Target, a DUF3558 domain-containing protein from Lentzea guizhouensis (possibly a single domain of it): MAALTACAGPPAAPAPTPTSTVTTTSPRIDVAHDLTDVDVCALLTAADVKGPFVRPPAPFAGPGTCEFRAPTGLRLGLVITQRSYDDAKPLVLNGSEQVIDGHSTWWATGSDGTMTHCDMVVALTADHVLEVRAEQYPMDVVRIGSQTRVQVQSVLSRLPRK

Starting antibody Fv: VH: EVQLVESGGGLVQPGGSLRLSCAASGYISFLDIIHWVRQAPGKGLEWIGGIALLLKYTIFSPKFKGRFTISADTSKNTAYLQMNSLRAEDTAVYYCARNFGFYAMGYWGQGTLVTVSS VL: DIQMTQSPSSLSASVGDRVTITCRASSSVSDDDDHWYQQKPGKAPKLLIYSDIYLYSGVPSRFSGSRSGTDFTLTISSLQPEDFATYYCQQDDPYYTFGQGTKVEIK

Structure prediction before any mutation:
Amino acid sequence: MAALTACAGPPAAPAPTPTSTVTTTSPRIDVAHDLTDVDVCALLTAADVKGPFVRPPAPFAGPGTCEFRAPTGLRLGLVITQRSYDDAKPLVLNGSEQVIDGHSTWWATGSDGTMTHCDMVVALTADHVLEVRAEQYPMDVVRIGSQTRVQVQSVLSRLPRK
Amino acid sequence: EVQLVESGGGLVQPGGSLRLSCAASGYISFLDIIHWVRQAPGKGLEWIGGIALLLKYTIFSPKFKGRFTISADTSKNTAYLQMNSLRAEDTAVYYCARNFGFYAMGYWGQGTLVTVSS
Amino acid sequence: DIQMTQSPSSLSASVGDRVTITCRASSSVSDDDDHWYQQKPGKAPKLLIYSDIYLYSGVPSRFSGSRSGTDFTLTISSLQPEDFATYYCQQDDPYYTFGQGTKVEIK
């Protein structure tokens, strides 16, 4: 008689990983977003970064950029840029593919001895990507990737749909 | 490895023009701002302005707006400082610098000397 | 317009002394960071402290930064001969304004 020792577990087991076959494919973009008039500073809330913002979200490198600061020592930057996914991937050295809520994502984590970072390029349209940089002080190499993924999920949920 | 190399300095007459280049190598992200900072002999550091290289968005010190312009060629990962109507007071070592994280200037070139003298 | 007032403009100290350099922003409506740089004669500046308190990679632990309101402080806990240099603070809102510098001379 088999006993049910784990009644409520994690989500269903992931589907088998597809075998990599083709060198070049179009990025996966499951949801067509309307990127007109998007304010990237509105795409994350204080709850998404687990606390009140240390200062109001604001541009850091000109219009269309936004930096968010959390009391946990997280600093997160967002921008939507007009470049294809394949043209933007070189911005993240030593990256890997993943899919976040139906969107192809090229990402990497790293450390420079004083903080950890996570960089992501997320396909939004054929010619636009979301670029993300998370920096965590003090270093947290274990969690920064999964935390940044959750924040990207929040961004994608708030982008207007076509 | 991030490296920054300035070039284009030299001797120029008052009223003349000069274009400085800052070639960046290594990884470039949307965070990356290339700053121009000058230092007159025996004086302190003076921020001129910067450009978000991939976004081509410029930020200027109010002091330098008008005579100086900043541009970029993203295909060459290069920022430019165009200086017009040069004066003796513009004699300085001109550095380019690249941010570390969002705001600190973590990477600096070696500097290029501009001498404005008749 | 933000002005950064750095004090002292110069100082002389002995090896082993505690050195404190202060930067004051003229006004600020934000919690913008302060960054500290070391520059030796004939060399480019070098980042020491970023975001008020964090040591840049490779910077000795005798360097530290602190903040109280619009007052920012660089401290060298035990001055070494290689710390002879000029030190600059820098604020980044809305412009990347440097303090005028503090020259540290070692006797």

The site centers on target strands carrying E67, R69, R75, G77, V79, E131, R133 and E135. Around them lie loops bearing R55, F60 to P63 and D112 to T114, and a helical stretch with L91. Binder residues are marked VH or VL, and unmarked residues belong to the target. Numbering is sequential along each chain and follows no antibody scheme. All structures and binding effects here are computational predictions, with no experimental measurement behind them.

## VL position 93

The first mutation is D to G at VL position 93, in CDR-L3, where the aspartate has no lasting contact with the target. Predicted binding is better than that of the starting design, and the mutation is kept.

The glycine makes no lasting contact either, and VH Y103 loses its hydrogen bond to R55, so the contacts do not explain the gain. Glycine may let the loop settle more easily, or it may help to shed a charge beside VL D92.

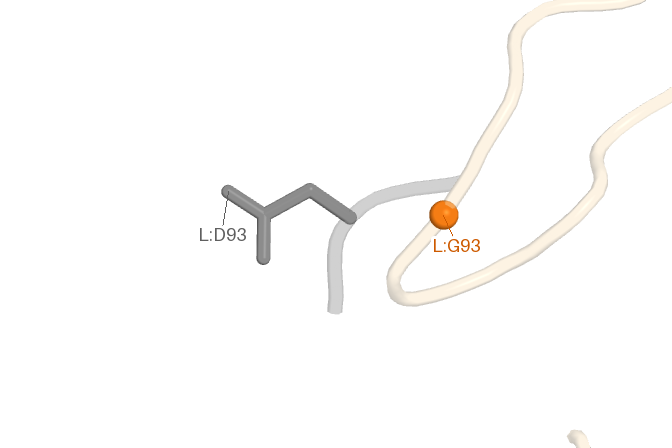
D to G at VL position 93, with the old side chain gray and the new one orange; target residues, blue in the close-ups, are too distant to appear here. Only one of the repeated predictions is pictured each time, with dashes for its possible hydrogen bonds; the description keeps to bonds found in a majority of the models.

## VH position 57

This mutant has Y to R at VH position 57, in CDR-H2, where the tyrosine lies against A61, G62 and P63. The mutation is predicted to make a much looser binder than the best design so far, and it is dropped.

The mutant cannot be placed on the target with confidence. This stretch of loop is small-sided and uncharged, so it probably offers little to compensate a long, positive side chain.

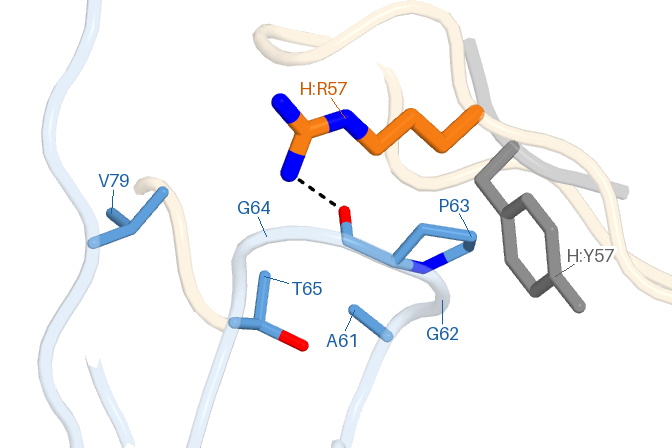
Y to R at VH position 57, with target residues A61 to T65 and V79.

## VH position 102 and VL position 32

Two mutations come together: F to Y at VH position 102 and D to S at VL position 32. In CDR-H3, VH F102 nestles among F60, E67, R75, L76, G77, R133 and E135, and its backbone hydrogen-bonds to E135. In CDR-L1, VL D32 forms a salt bridge with R55. In the model, the mutant performs far worse against the target than the best design so far, and neither mutation stays.

No reliable binding arrangement emerges. An added hydroxyl may not fit the close surroundings of the ring, and serine gives up the charge facing R55. Either or both could be responsible.

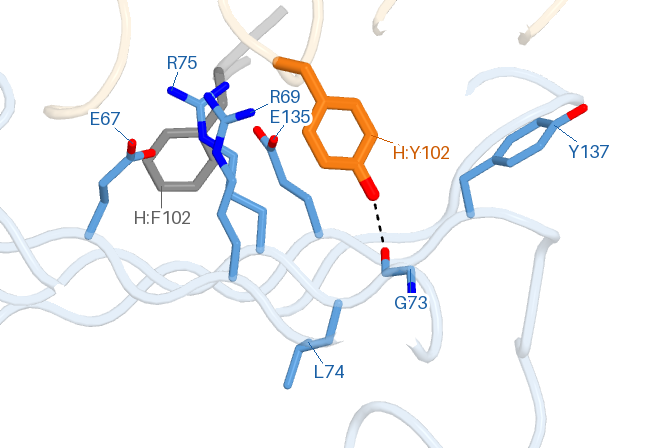
F to Y at VH position 102, with target residues including E67, R69, R75, E135 and Y137.

## VH positions 55 and 102

Here L to K at VH position 55 accompanies F to I at VH position 102. The CDR-H2 leucine only grazes A61, T65 and T81, while the phenylalanine has the broad contact just described. When modeled, the pair appears to impair binding severely, and it is discarded.

The position of the binder is again uncertain. Isoleucine is hydrophobic but lacks the flat face of a ring, and lysine brings charge to a neutral patch. The effects cannot be separated, although both mutants lacking VH F102 fare badly.

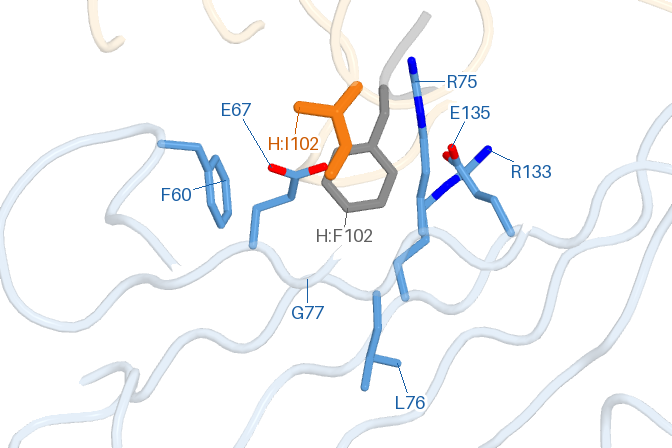
F to I at VH position 102, with target residues including F60, E67, R75, R133 and E135.

## VH position 30

The mutation is F to L at VH position 30, in CDR-H1. The phenylalanine spreads across the strands at G77, V79, E131, V132 and R133. The predictions suggest that this mutant binds less strongly than the best design so far, so the phenylalanine stays.

The leucine keeps E131 and reaches L91 but loses the rest of the patch. New contacts from VH I33 to A61 and from VL D31 to R55 do not make up the difference. A broad ring probably covers this surface better than a smaller, branched side chain.

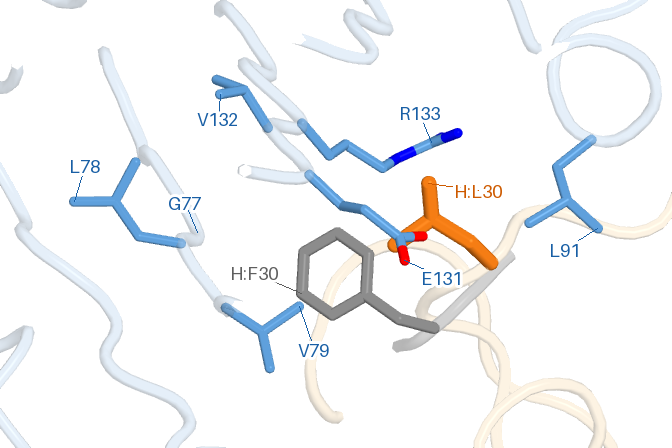
F to L at VH position 30, with target residues including G77, V79, L91, E131 and R133.

## VH position 99

This mutant carries N to Y at VH position 99, a CDR-H3 residue that just brushes F60. It is predicted to rank far below the best design so far as a binder, and it is set aside.

The tyrosine rests against E135 and hydrogen-bonds to it, but VH F102 loses contact with F60, E67 and G77. The added bulk likely pushes that ring out of place, costing more than the new bond returns.

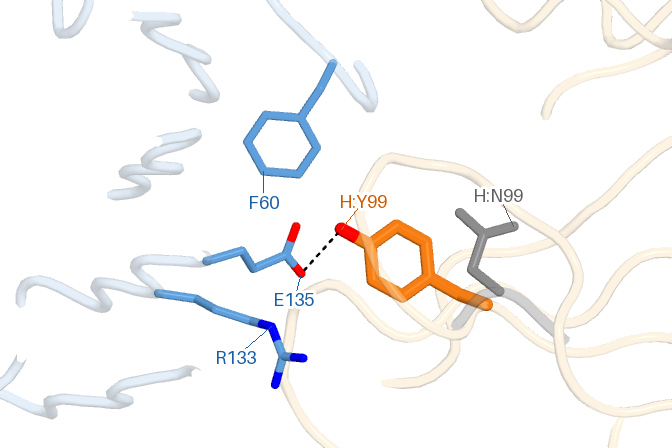
N to Y at VH position 99, with target residues F60, R133 and E135.

## VL position 56

Next is Y to D at VL position 56, in CDR-L2, where the tyrosine has only slight contact with D112. Predicted binding is far worse than that of the best design so far, and the tyrosine remains.

The model finds no dependable placement for this mutant. Repulsion between the new carboxylate and D112 is a plausible cause, though the ring may also support its own loop.

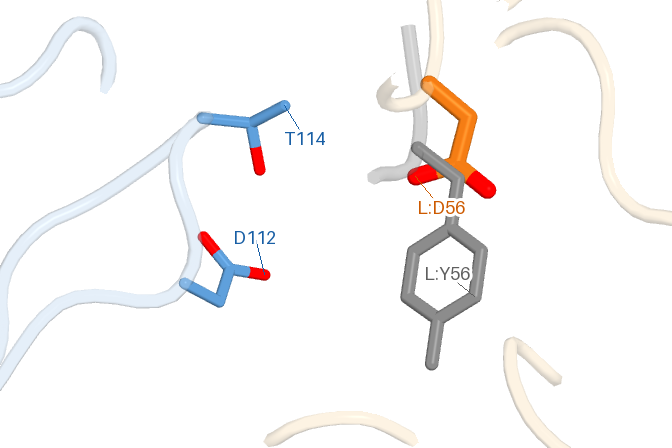
Y to D at VL position 56, with target residues D112 and T114.

## VH position 31

The mutation is L to I at VH position 31, in CDR-H1, where the leucine sits against F60 and R133. It is expected to make a tighter binder than the best design so far, and it is carried forward.

The isoleucine touches the same residues. Elsewhere, VH Y103 regains its hydrogen bond to R55, and VL D31 comes against that arginine. Branching nearer the backbone may improve the fit and subtly reseat the neighboring loops.

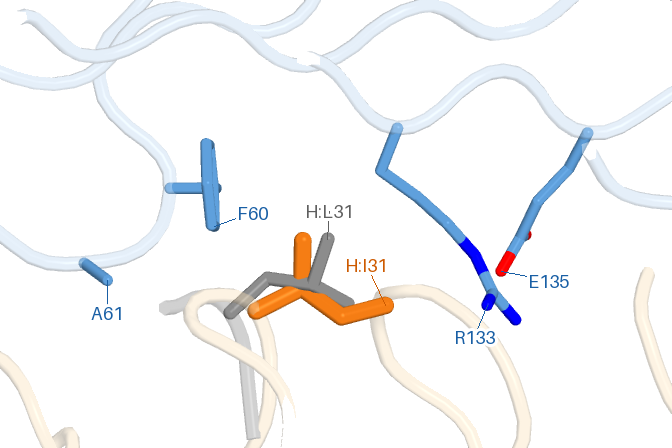
L to I at VH position 31, with target residues F60, A61, R133 and E135.

## VL position 33

Here the mutation is D to L at VL position 33, a CDR-L1 aspartate that forms salt bridges with R69 and R75. In the prediction, the mutant performs on par with the best design so far, and it is not adopted.

The leucine only skims both arginines. The salt bridges seem to add little overall, perhaps because the charged groups are about as well satisfied by water.

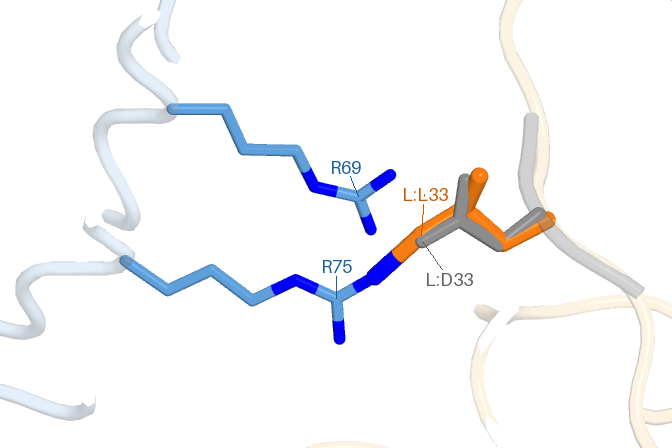
D to L at VL position 33, with target residues R69 and R75.

## VH positions 29 and 105

This mutant combines S to N at VH position 29, in CDR-H1, with M to F at VH position 105, in CDR-H3. Neither original residue holds a steady contact with the target. The modeled pair appears to enhance binding over the best design so far, and both mutations are kept.

VH N29 hydrogen-bonds to D119, plausibly because its amide reaches farther than the serine hydroxyl. VH F105 stays clear of the target but might brace CDR-H3 from within. Neither is tested alone, so the gain belongs to the pair.

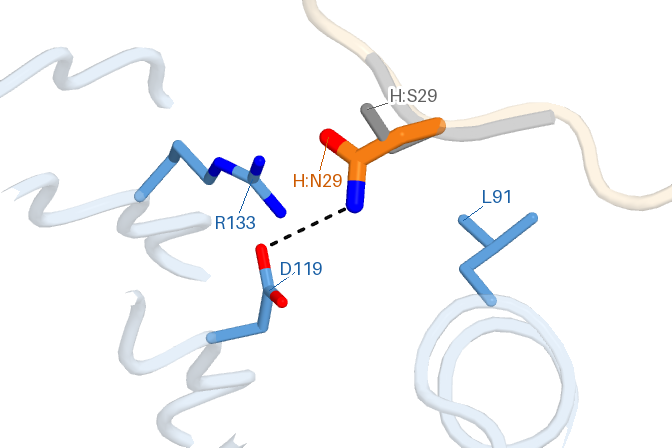
S to N at VH position 29, with target residues L91, D119 and R133.

## VH position 57 and VL position 50

The mutations are Y to L at VH position 57 and Y to T at VL position 50. The VH tyrosine covers A61, G62 and P63, while the VL tyrosine, a framework residue, hydrogen-bonds to T114 and leans on Y137. This mutant seems, by prediction, to bind more strongly than the best design so far, and both mutations are carried forward.

VH L57 retains only A61, and VL T50 hardly reaches T114 or Y137. However, VH F100 now meets T114, and VL S57 hydrogen-bonds to the backbone of D112 and, through its own backbone, to T114. Removing bulk may let this target loop draw closer, though neither mutation can be credited alone. Leucine's acceptance at VH position 57 suggests that the earlier trouble lay with arginine's charge or length more than with losing the ring.

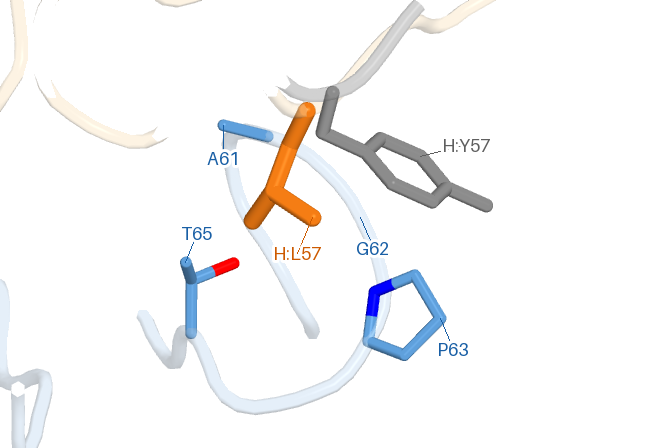
Y to L at VH position 57, with target residues A61, G62, P63 and T65.

## VL position 32

This mutation is D to E at VL position 32, lengthening the side chain that pairs with R55. The mutant is predicted to rank alongside the best design so far as a binder, and the aspartate stays.

The glutamate only brushes R55 and R69, while VH F100 picks up Y137. The exact salt bridge appears dispensable. Since glutamate is still acidic, whether the charge itself matters remains open.

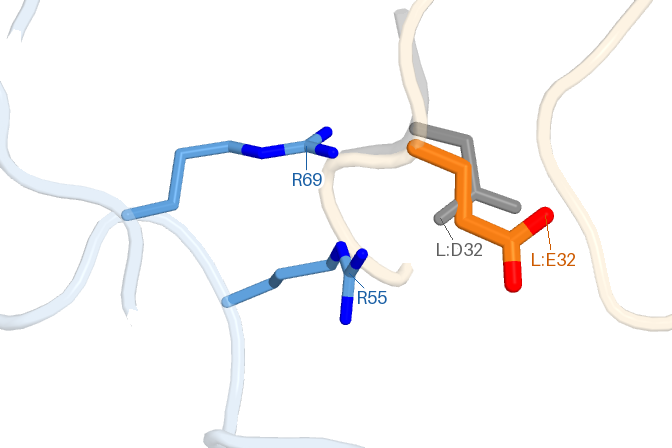
D to E at VL position 32, with target residues R55 and R69.

## VL position 31

The mutation is D to V at VL position 31, in CDR-L1, where the aspartate now rests on V54. Predicted binding is on par with that of the best design so far, which is left unchanged.

The valine makes no persistent contact, despite the hydrophobic V54 nearby. This position probably lies too near the edge of the interface to contribute much.

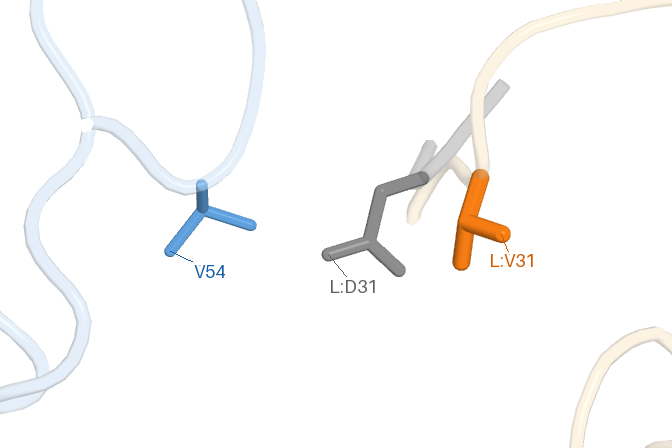
D to V at VL position 31, with target residue V54.

## VH positions 31 and 100

This mutant pairs I to V at VH position 31 with F to R at VH position 100. The isoleucine contacts F60 and R133, and the CDR-H3 phenylalanine lies on D112, T114 and M115. Together the mutations are predicted to make a looser binder than the best design so far, and both are dropped.

VH V31 keeps the same partners, while VH R100 forms a salt bridge with D112 but leaves T114 and M115. VH F102 gains contact with L76 and backbone hydrogen bonds to R75 and E135, yet VH L54 loses L91 and VH Y103 loses R55. The new polar bonds may not repay the lost packing, but either mutation could be at fault.

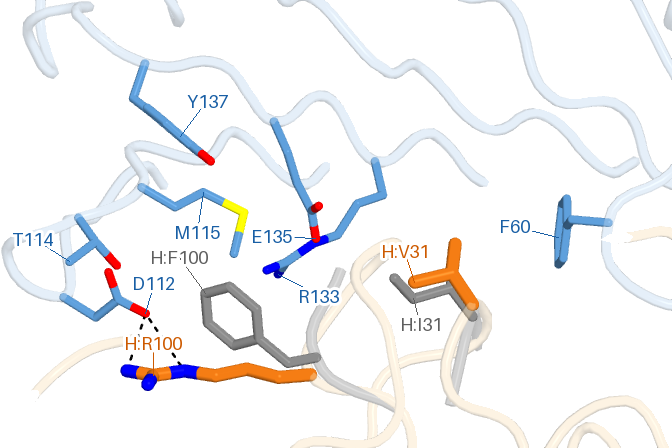
F to R at VH position 100 and I to V at VH position 31, with target residues including F60, D112, T114, M115 and R133.

## The resulting design

Best design overall: VH: EVQLVESGGGLVQPGGSLRLSCAASGYINFIDIIHWVRQAPGKGLEWIGGIALLLKLTIFSPKFKGRFTISADTSKNTAYLQMNSLRAEDTAVYYCARNFGFYAFGYWGQGTLVTVSS VL: DIQMTQSPSSLSASVGDRVTITCRASSSVSDDDDHWYQQKPGKAPKLLITSDIYLYSGVPSRFSGSRSGTDFTLTISSLQPEDFATYYCQQDGPYYTFGQGTKVEIK

In VH it carries S to N at position 29, L to I at 31, Y to L at 57 and M to F at 105. In VL it carries Y to T at position 50 and D to G at 93. It is predicted to bind far better than the starting design, with a confidently modeled interface.

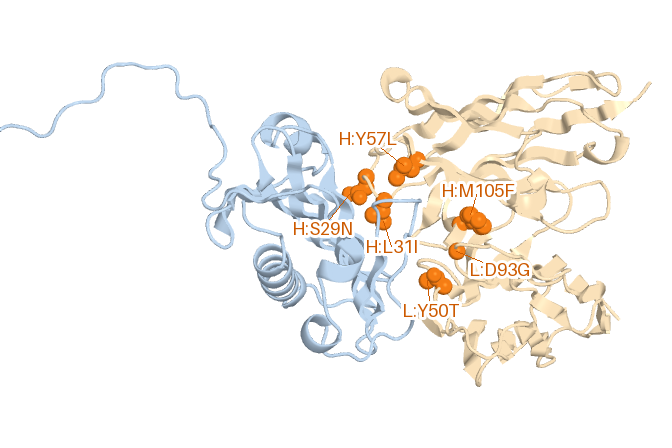
The whole final complex, with the target pale blue, the binder pale orange and the side chains that differ from the start as orange spheres.

## What this target wants

The predictions favor broad aromatic packing on the strands, with VH F30 over V79 and E131 to R133, and VH F102 among F60, E67, R75, G77 and E135. Beside them, isoleucine is preferred to leucine at VH position 31. VH F100 covers T114 and M115, and an uncharged residue such as leucine suits VH position 57, against A61. VH Y27 on L91 and VH Y103 at R55 and E67 also carry the modeled interface, though neither is mutated here.

At the rim, the favored design has an amide at VH position 29 facing D119 and a small residue at VL position 50, each introduced with a second mutation. Away from the target, it has glycine at VL position 93 and phenylalanine at VH position 105. The aspartates at VL positions 31 to 33 each tolerate a substitution without predicted gain or loss.

The predictions argue against replacing the central phenylalanines, adding bulk at VH position 99, placing arginine at VH position 57, or putting an acid at VL position 56 near D112. A new hydrogen bond or salt bridge is not favored when it comes at the cost of established packing.